Designing a minibinder against a DUF2383 domain-containing protein

A lysine stands out on the helical surface of the target, a DUF2383 domain-containing protein from Oscillospiraceae. It offers a binder both a charged tip for salt bridges and a hydrocarbon stem for packing, at a site otherwise rich in methionine. All structures and binding effects described here are computed, not measured.

Target sequence: MLTEAELLQYIYQTTEMGRDGIQSVLPHAEDETFHQALEQQLTEYEKLYGATGKMLRERGQEPKGLNPMVKASSEMMSAMKTMADHSTSKIAEMMIQGNTMGMTKSLKHLHDYHGKDERVRDLANKLLKTEEANIQQMKKFL

Starting 66-residue minibinder: MSERVRRRLRRFARRYGDAAVFHAMMEAQDILNELEEENGDVDEEEESDLLDEAFDEALDDLERFL

Folding the sequences together gives this model.
């Protein structure tokens, strides 16, 4: 069972991972339409990241980002794969896989949250909608 | 984080793909958060041990479903 703070910290961390993931592939997105789609998705993650951080601080909580060694492990794995294949289709495939996993985990966290804070629940639902929309957008580039 | 876990992550990535590794990292972060709450402030060696535990558990969990 998740507290409000635990759900917010999850949203903060998952949007950080989403932001960093897009930033890592963005230099490789040579197709203009694809690059613009990724920039749009980056903006949505940055908005959620900022809003979540603000909500945590309003509640007396310090936003806790991803552990630096967790980030380093993720960046190492992504860099190895992305450098080997930079095609639009391959990056889109990776984005769909990551967003699907993220959406699944976000749903589990929201279902484990039984609190009544409507603002927190709305933010989690916005994350879910963003993850789903991003999957549908990336499908167009496969 | 120990070299053993890094090697396990590389093997996991080769076998199941990068998306599964990202799922493992998100799960490991959740487990790490729980371990840090239980252990309080820790030094770098202790943090490395908690990371190993978190990743081992996350990878064990995912391998049960893959």
């Amino acid at each position: 069972m998740l507290t409000e703070a635990e759900l917010l910290q999850y949203i903060y961390q998952t949007t950080e991972m989403g932001r960093d993931g897009i930033q890592s592939v963005l230099p490789h997105a040579e197709d203009e339409t694809f690059h613009q789609a990724l920039e749009q998705q980056l903006t949505e993650y940055e908005k959620l990241y900022g809003a979540t951080g603000k909500m945590l601080r309003e509640r007396g909580q310090e936003p806790k980002g991803l552990n630096p060694m967790v980030k380093a492990s993720s960046e190492m794995m992504s860099a190895m794969k992305t450098m080997a294949d930079h095609s639009t289709s391959k990056i889109a495939e990776m984005m769909i896989q990551g967003n699907t996993m993220g959406m699944t985990k976000s749903l589990k966290h929201l279902h484990d949250y039984h609190g009544k804070d409507e603002r927190v629940r709305d933010l989690a639902n916005k994350l879910l909608k963003t993850e789903e929309a991003n999957i549908q957008q990336m499908k167009k580039f496969l | 984080m120990s070299e053993r876990v890094r090697r396990r992550l590389r093997r996991f990535a080769r076998r199941y793909g990068d998306a599964a590794v990202f799922h493992a990292m998100m799960e490991a972060q959740d487990i790490l958060n729980e371990l840090e709450e239980e252990n309080g402030d820790v030094d770098e060696e202790e943090e490395s041990d908690l990371l190993d535990e978190a990743f081992d558990e996350a990878l064990d969990d995912l391998e049960r479903f893959l």

The binder meets the target mainly through its second helix. Binder M26, E27 and D30 gather around that lysine, target K105, while binder Q29, L32 and E36 face the target loop running from K64 to N67. The third helix reaches target N67, M69 and V70. Each variant is made from the best design so far, called the reference, and compared with it.

Were the binder to take on Q29W, the predicted result would be a loss of binding strength. Binder Q29 lies against target Q13 and L66 and hydrogen bonds to the backbone of N67. With tryptophan there, the binder cannot be placed reliably, perhaps because the bulky ring cannot reproduce the amide's fit.

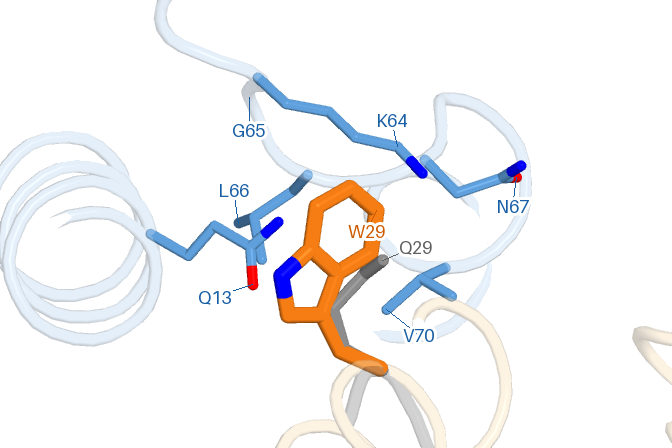
Q29W overlaid on the reference pose near target Q13, L66 and N67, with the old side chain gray, the new one orange and target residues blue. The close-ups each come from a single predicted structure, whose polar contacts are dashed; the text follows the consensus of the predictions, so the two can differ.

After Q29K, the modelled affinity for the target is lower. Lysine is slender and flexible, yet it too leaves the binding geometry uncertain. This suggests that the contact with the target N67 backbone needs more than a long side chain able to donate a hydrogen bond.

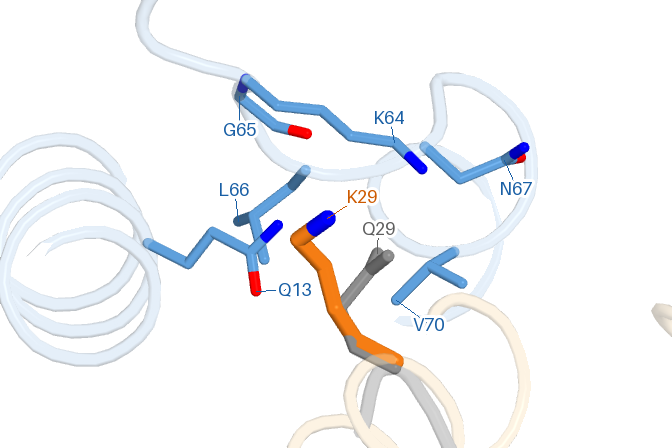
Q29K overlaid on the reference pose near target Q13, K64 and N67.

If L32N+N33A is made, the binder is expected to bind worse. In the reference, binder L32 rests on target N67 and binder N33 hydrogen bonds to target Q13. The variant gives up both a nonpolar side chain and that bonding group, but it yields no dependable structure, and the effects cannot be separated.

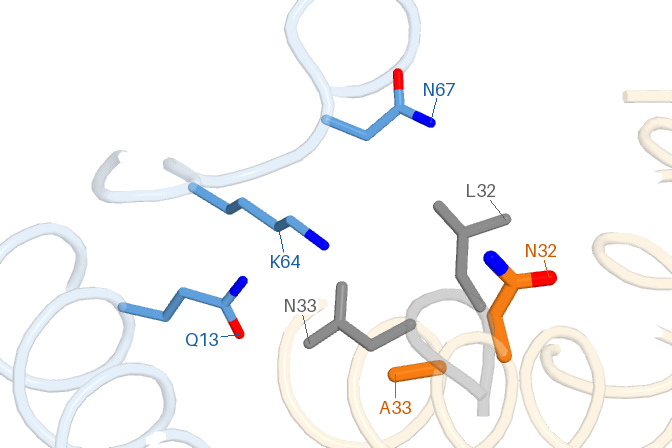
L32N+N33A with target Q13, K64 and N67.

The Q29Y variant, set against the reference, is a weaker binder in the prediction. Again no arrangement emerges clearly. Tyrosine can hydrogen bond, but its rigid ring probably holds the hydroxyl away from where glutamine meets the target backbone.

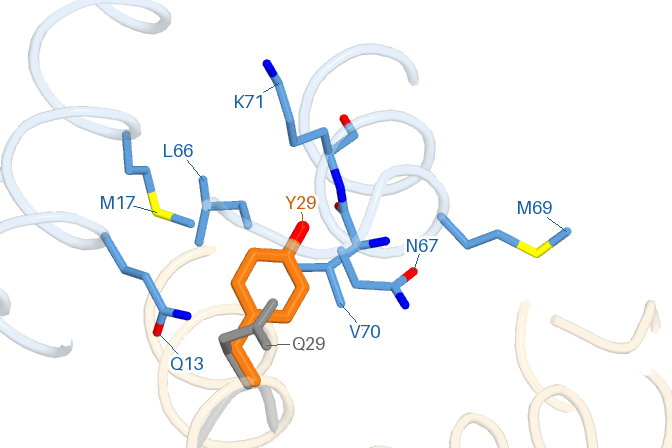
Q29Y overlaid on the reference pose near target Q13, L66, N67 and V70.

Were the binder to take on L9E, predicted binding would stay about the same. Binder L9, on the first helix, only grazes target S73, whereas glutamate hydrogen bonds to it. The cost of drawing a charged group out of water may cancel the gain. The starting design remains the reference.

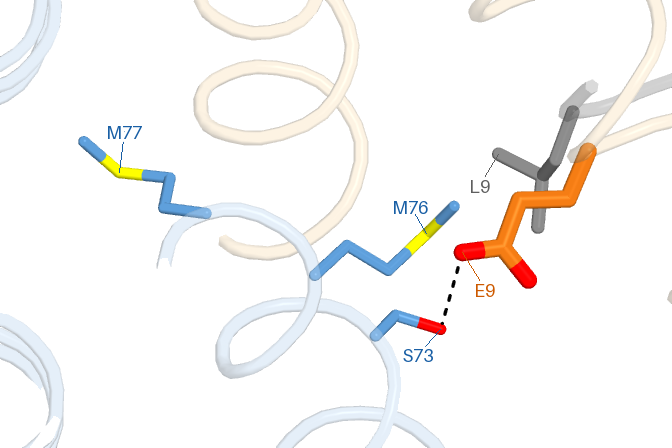
L9E with target S73, M76 and M77.

After V21M, the computed affinity is higher. Valine on the second helix touches target M77, and methionine keeps that contact while extending to target S73. A longer, flexible nonpolar chain seems to cover this patch more fully. V21M is carried forward.

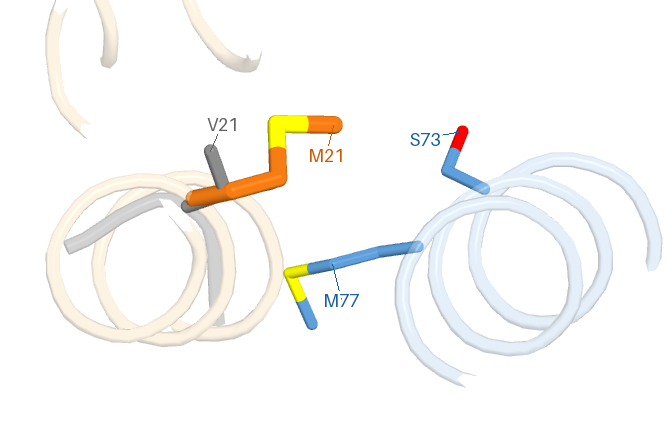
V21M with target S73 and M77.

If D18E is made, the binder is predicted to hold the target less well. Binder D18, on the second helix, sits against target M77. Glutamate reaches target M94 as well, but binder M25 loses its contact with target S74. The extra length may disturb nearby packing by more than the new contact is worth.

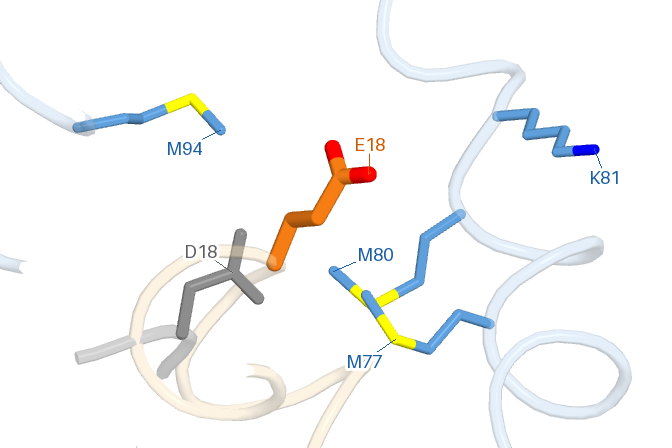
D18E with target M77, M80, K81 and M94.

The E36D variant is modelled as a weaker binder than the reference. Binder E36 forms a salt bridge with K64 in the target loop, while aspartate finds no lasting partner. The charge is unchanged, so the likely explanation is reach: a side chain shorter by one methylene falls short of the lysine.

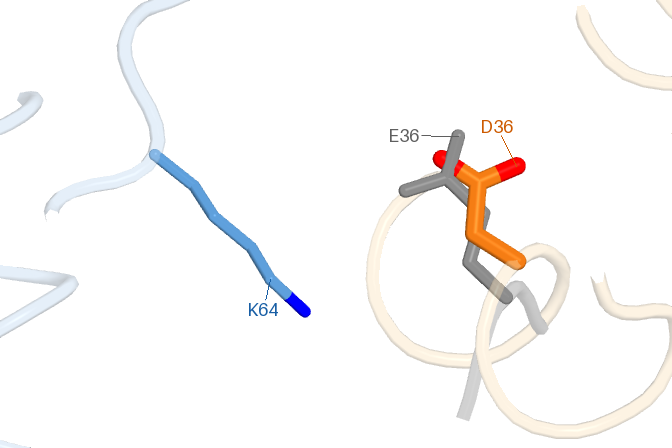
E36D with target K64.

Were the binder to take on D18F+F55M, the expected result would be weaker binding. Phenylalanine at binder position 18 leaves target M77 for S24, V25, M76, A79, M80 and M94. On the third helix, binder position 55 loses its hold on target V70, and the whole binder shifts. Neither change can be blamed alone, but a broader local patch evidently does not ensure a better interface.

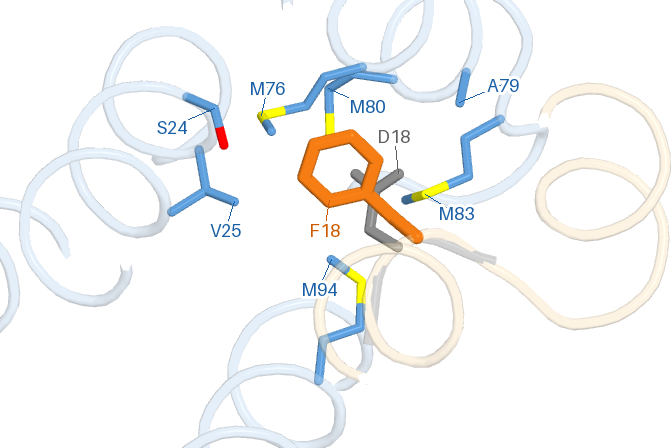
D18F, with the old binder overlaid on the new pose, near target M76, A79, M80 and M94.

After L51V, the predicted affinity for the target is higher. Binder L51, on the third helix, touches target N67 and M69, and valine keeps only M69. Its neighbours gain, however: binder E47 now lies against target M69, and binder F55 reaches target S73. The smaller side chain may let the helix settle closer to the target. L51V joins V21M in the reference.

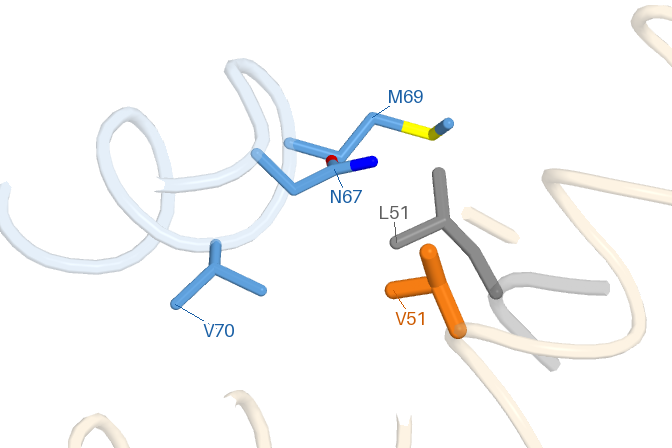
L51V with target N67, M69 and V70.

If H23A+D41P is made, the binder is computed to bind the target better. At binder position 23, on the second helix, alanine contacts target M101 as histidine does. Binder position 41 lies in a loop and has no persistent target partner before or after, while binder S48 gains a contact with target M69. Alanine favors a helix and proline can stiffen a loop, so either might steady the binder, but their contributions are not separated. Both changes are carried forward.

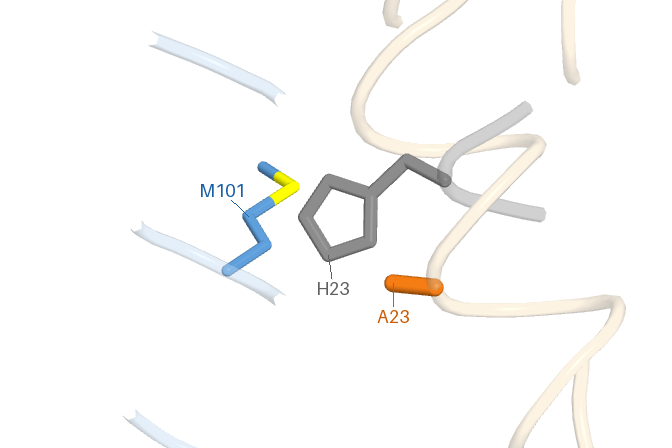
H23A with target M101.

The N33D variant, set against the reference, is predicted to be a weaker binder. Binder N33 hydrogen bonds to target Q13, and aspartate trades that bond for a salt bridge with target K64. Since that lysine already pairs with binder E36, a second acid may add too little to repay the loss.

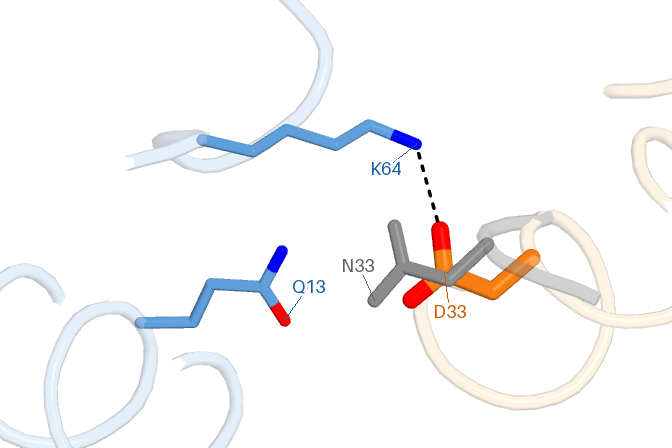
N33D with target Q13 and K64.

Were the binder to take on Q29E+E47D, the modelled result would be a large loss of binding. In the reference, binder Q29 and E47 both hydrogen bond to target N67, and E47 also touches target M69. Glutamate lacks the amide's hydrogen bond donor, and aspartate shortens the reach from the third helix, so both links to N67 could suffer. No trustworthy structure emerges to show which matters more.

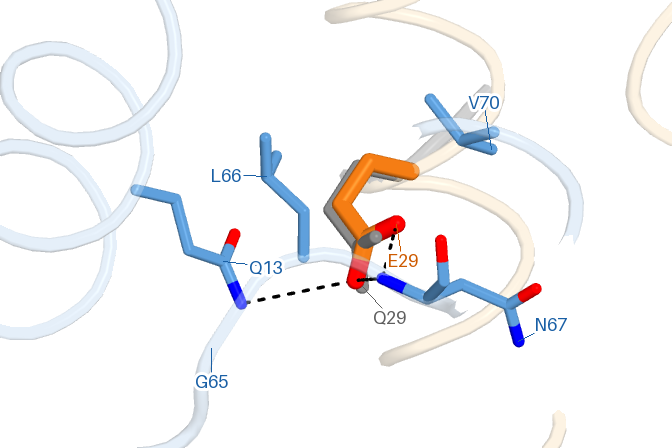
Q29E with target Q13, L66 and N67.

After Y16H+M25V, the expected affinity is far lower. Binder position 16, on the first helix, has no stable contact with the target in either form. Binder M25, in the middle of the second helix, spans target M17, V70, K71 and S74, whereas valine retains only M17 and S74. Binder D18 also loses its contact with target M77 and its hydrogen bond to the backbone of target S78. The short, branched valine is a plausible cause, though an indirect effect of Y16H cannot be excluded.

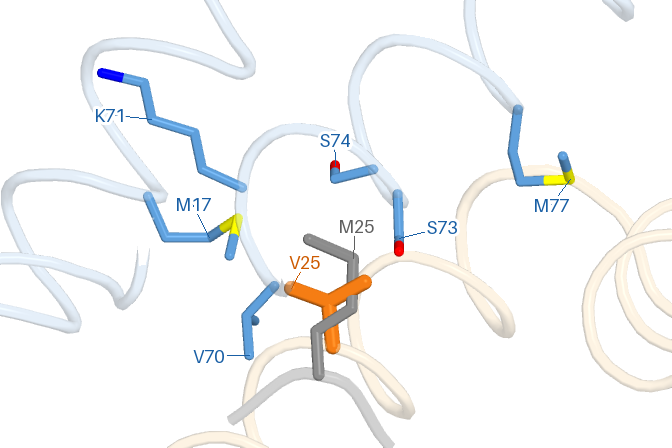
M25V with target M17, V70, K71 and S74.

If M26T is made, the binder is predicted to bind the target worse. Binder M26 nestles among target Y10, Q13, T14, M17 and K105, while threonine merely brushes Y10 and M17. A short, polar side chain probably leaves much of this surface uncovered.

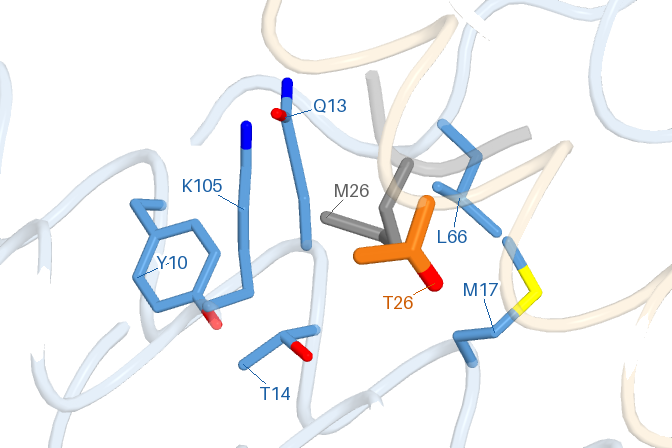
M26T with target Y10, Q13, T14, M17 and K105.

The Q29N variant is computed to be a far weaker binder than the reference. Asparagine preserves the amide on a shorter stem, yet the binder's position on the target becomes uncertain. Together with the other replacements of Q29, this suggests that the fit against target Q13, L66 and the N67 backbone depends on both the length and the chemistry of glutamine.

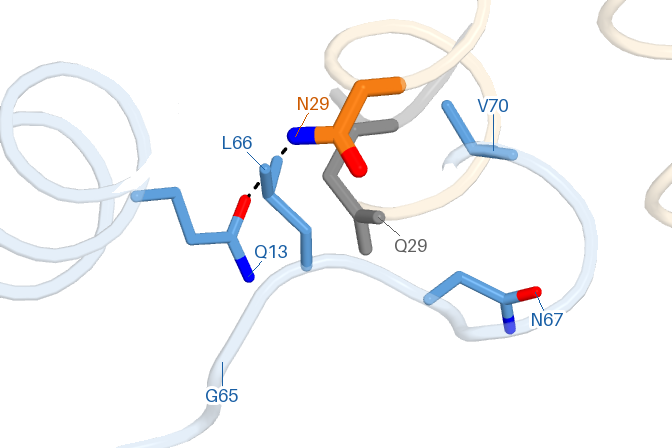
Q29N with target Q13, L66 and N67.

The best design overall is V21M+H23A+D41P+L51V. It is predicted to bind far better than the starting design, and its interface is modelled with confidence.

Final sequence: MSERVRRRLRRFARRYGDAAMFAAMMEAQDILNELEEENGPVDEEEESDLVDEAFDEALDDLERFL

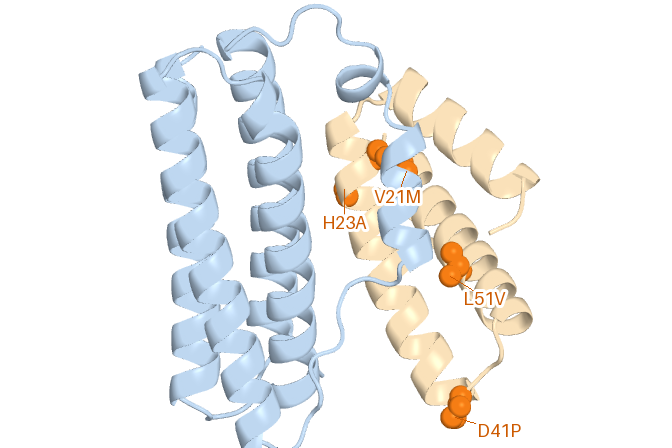
The final complex, with the target pale blue, the binder pale orange and the side chains changed by V21M+H23A+D41P+L51V as orange spheres.

Against this target, the predictions favor a second helix with long, flexible nonpolar side chains: binder M21 over target S73 and M77, binder M26 among target Y10, T14 and M17, and probably binder M25 beside target V70 and S74. On the third helix they prefer valine to leucine at position 51, against target M69, with binder F55 retained near target V70. Binder A23 and P41 are favored as a pair.

The favored polar contacts appear to depend on exact fit. They call for glutamine at binder position 29 for the target N67 backbone, asparagine at 33 for target Q13, and glutamate at 36 for target K64. Binder D18 hydrogen bonds to the target backbone from S78 to M80 and is best left as aspartate. Binder E27 and D30 pair with target K105, although no variant tests them. The changes to avoid, by these predictions, are replacing Q29, shortening the central methionines or E36, enlarging D18, and turning the interface amides into acids.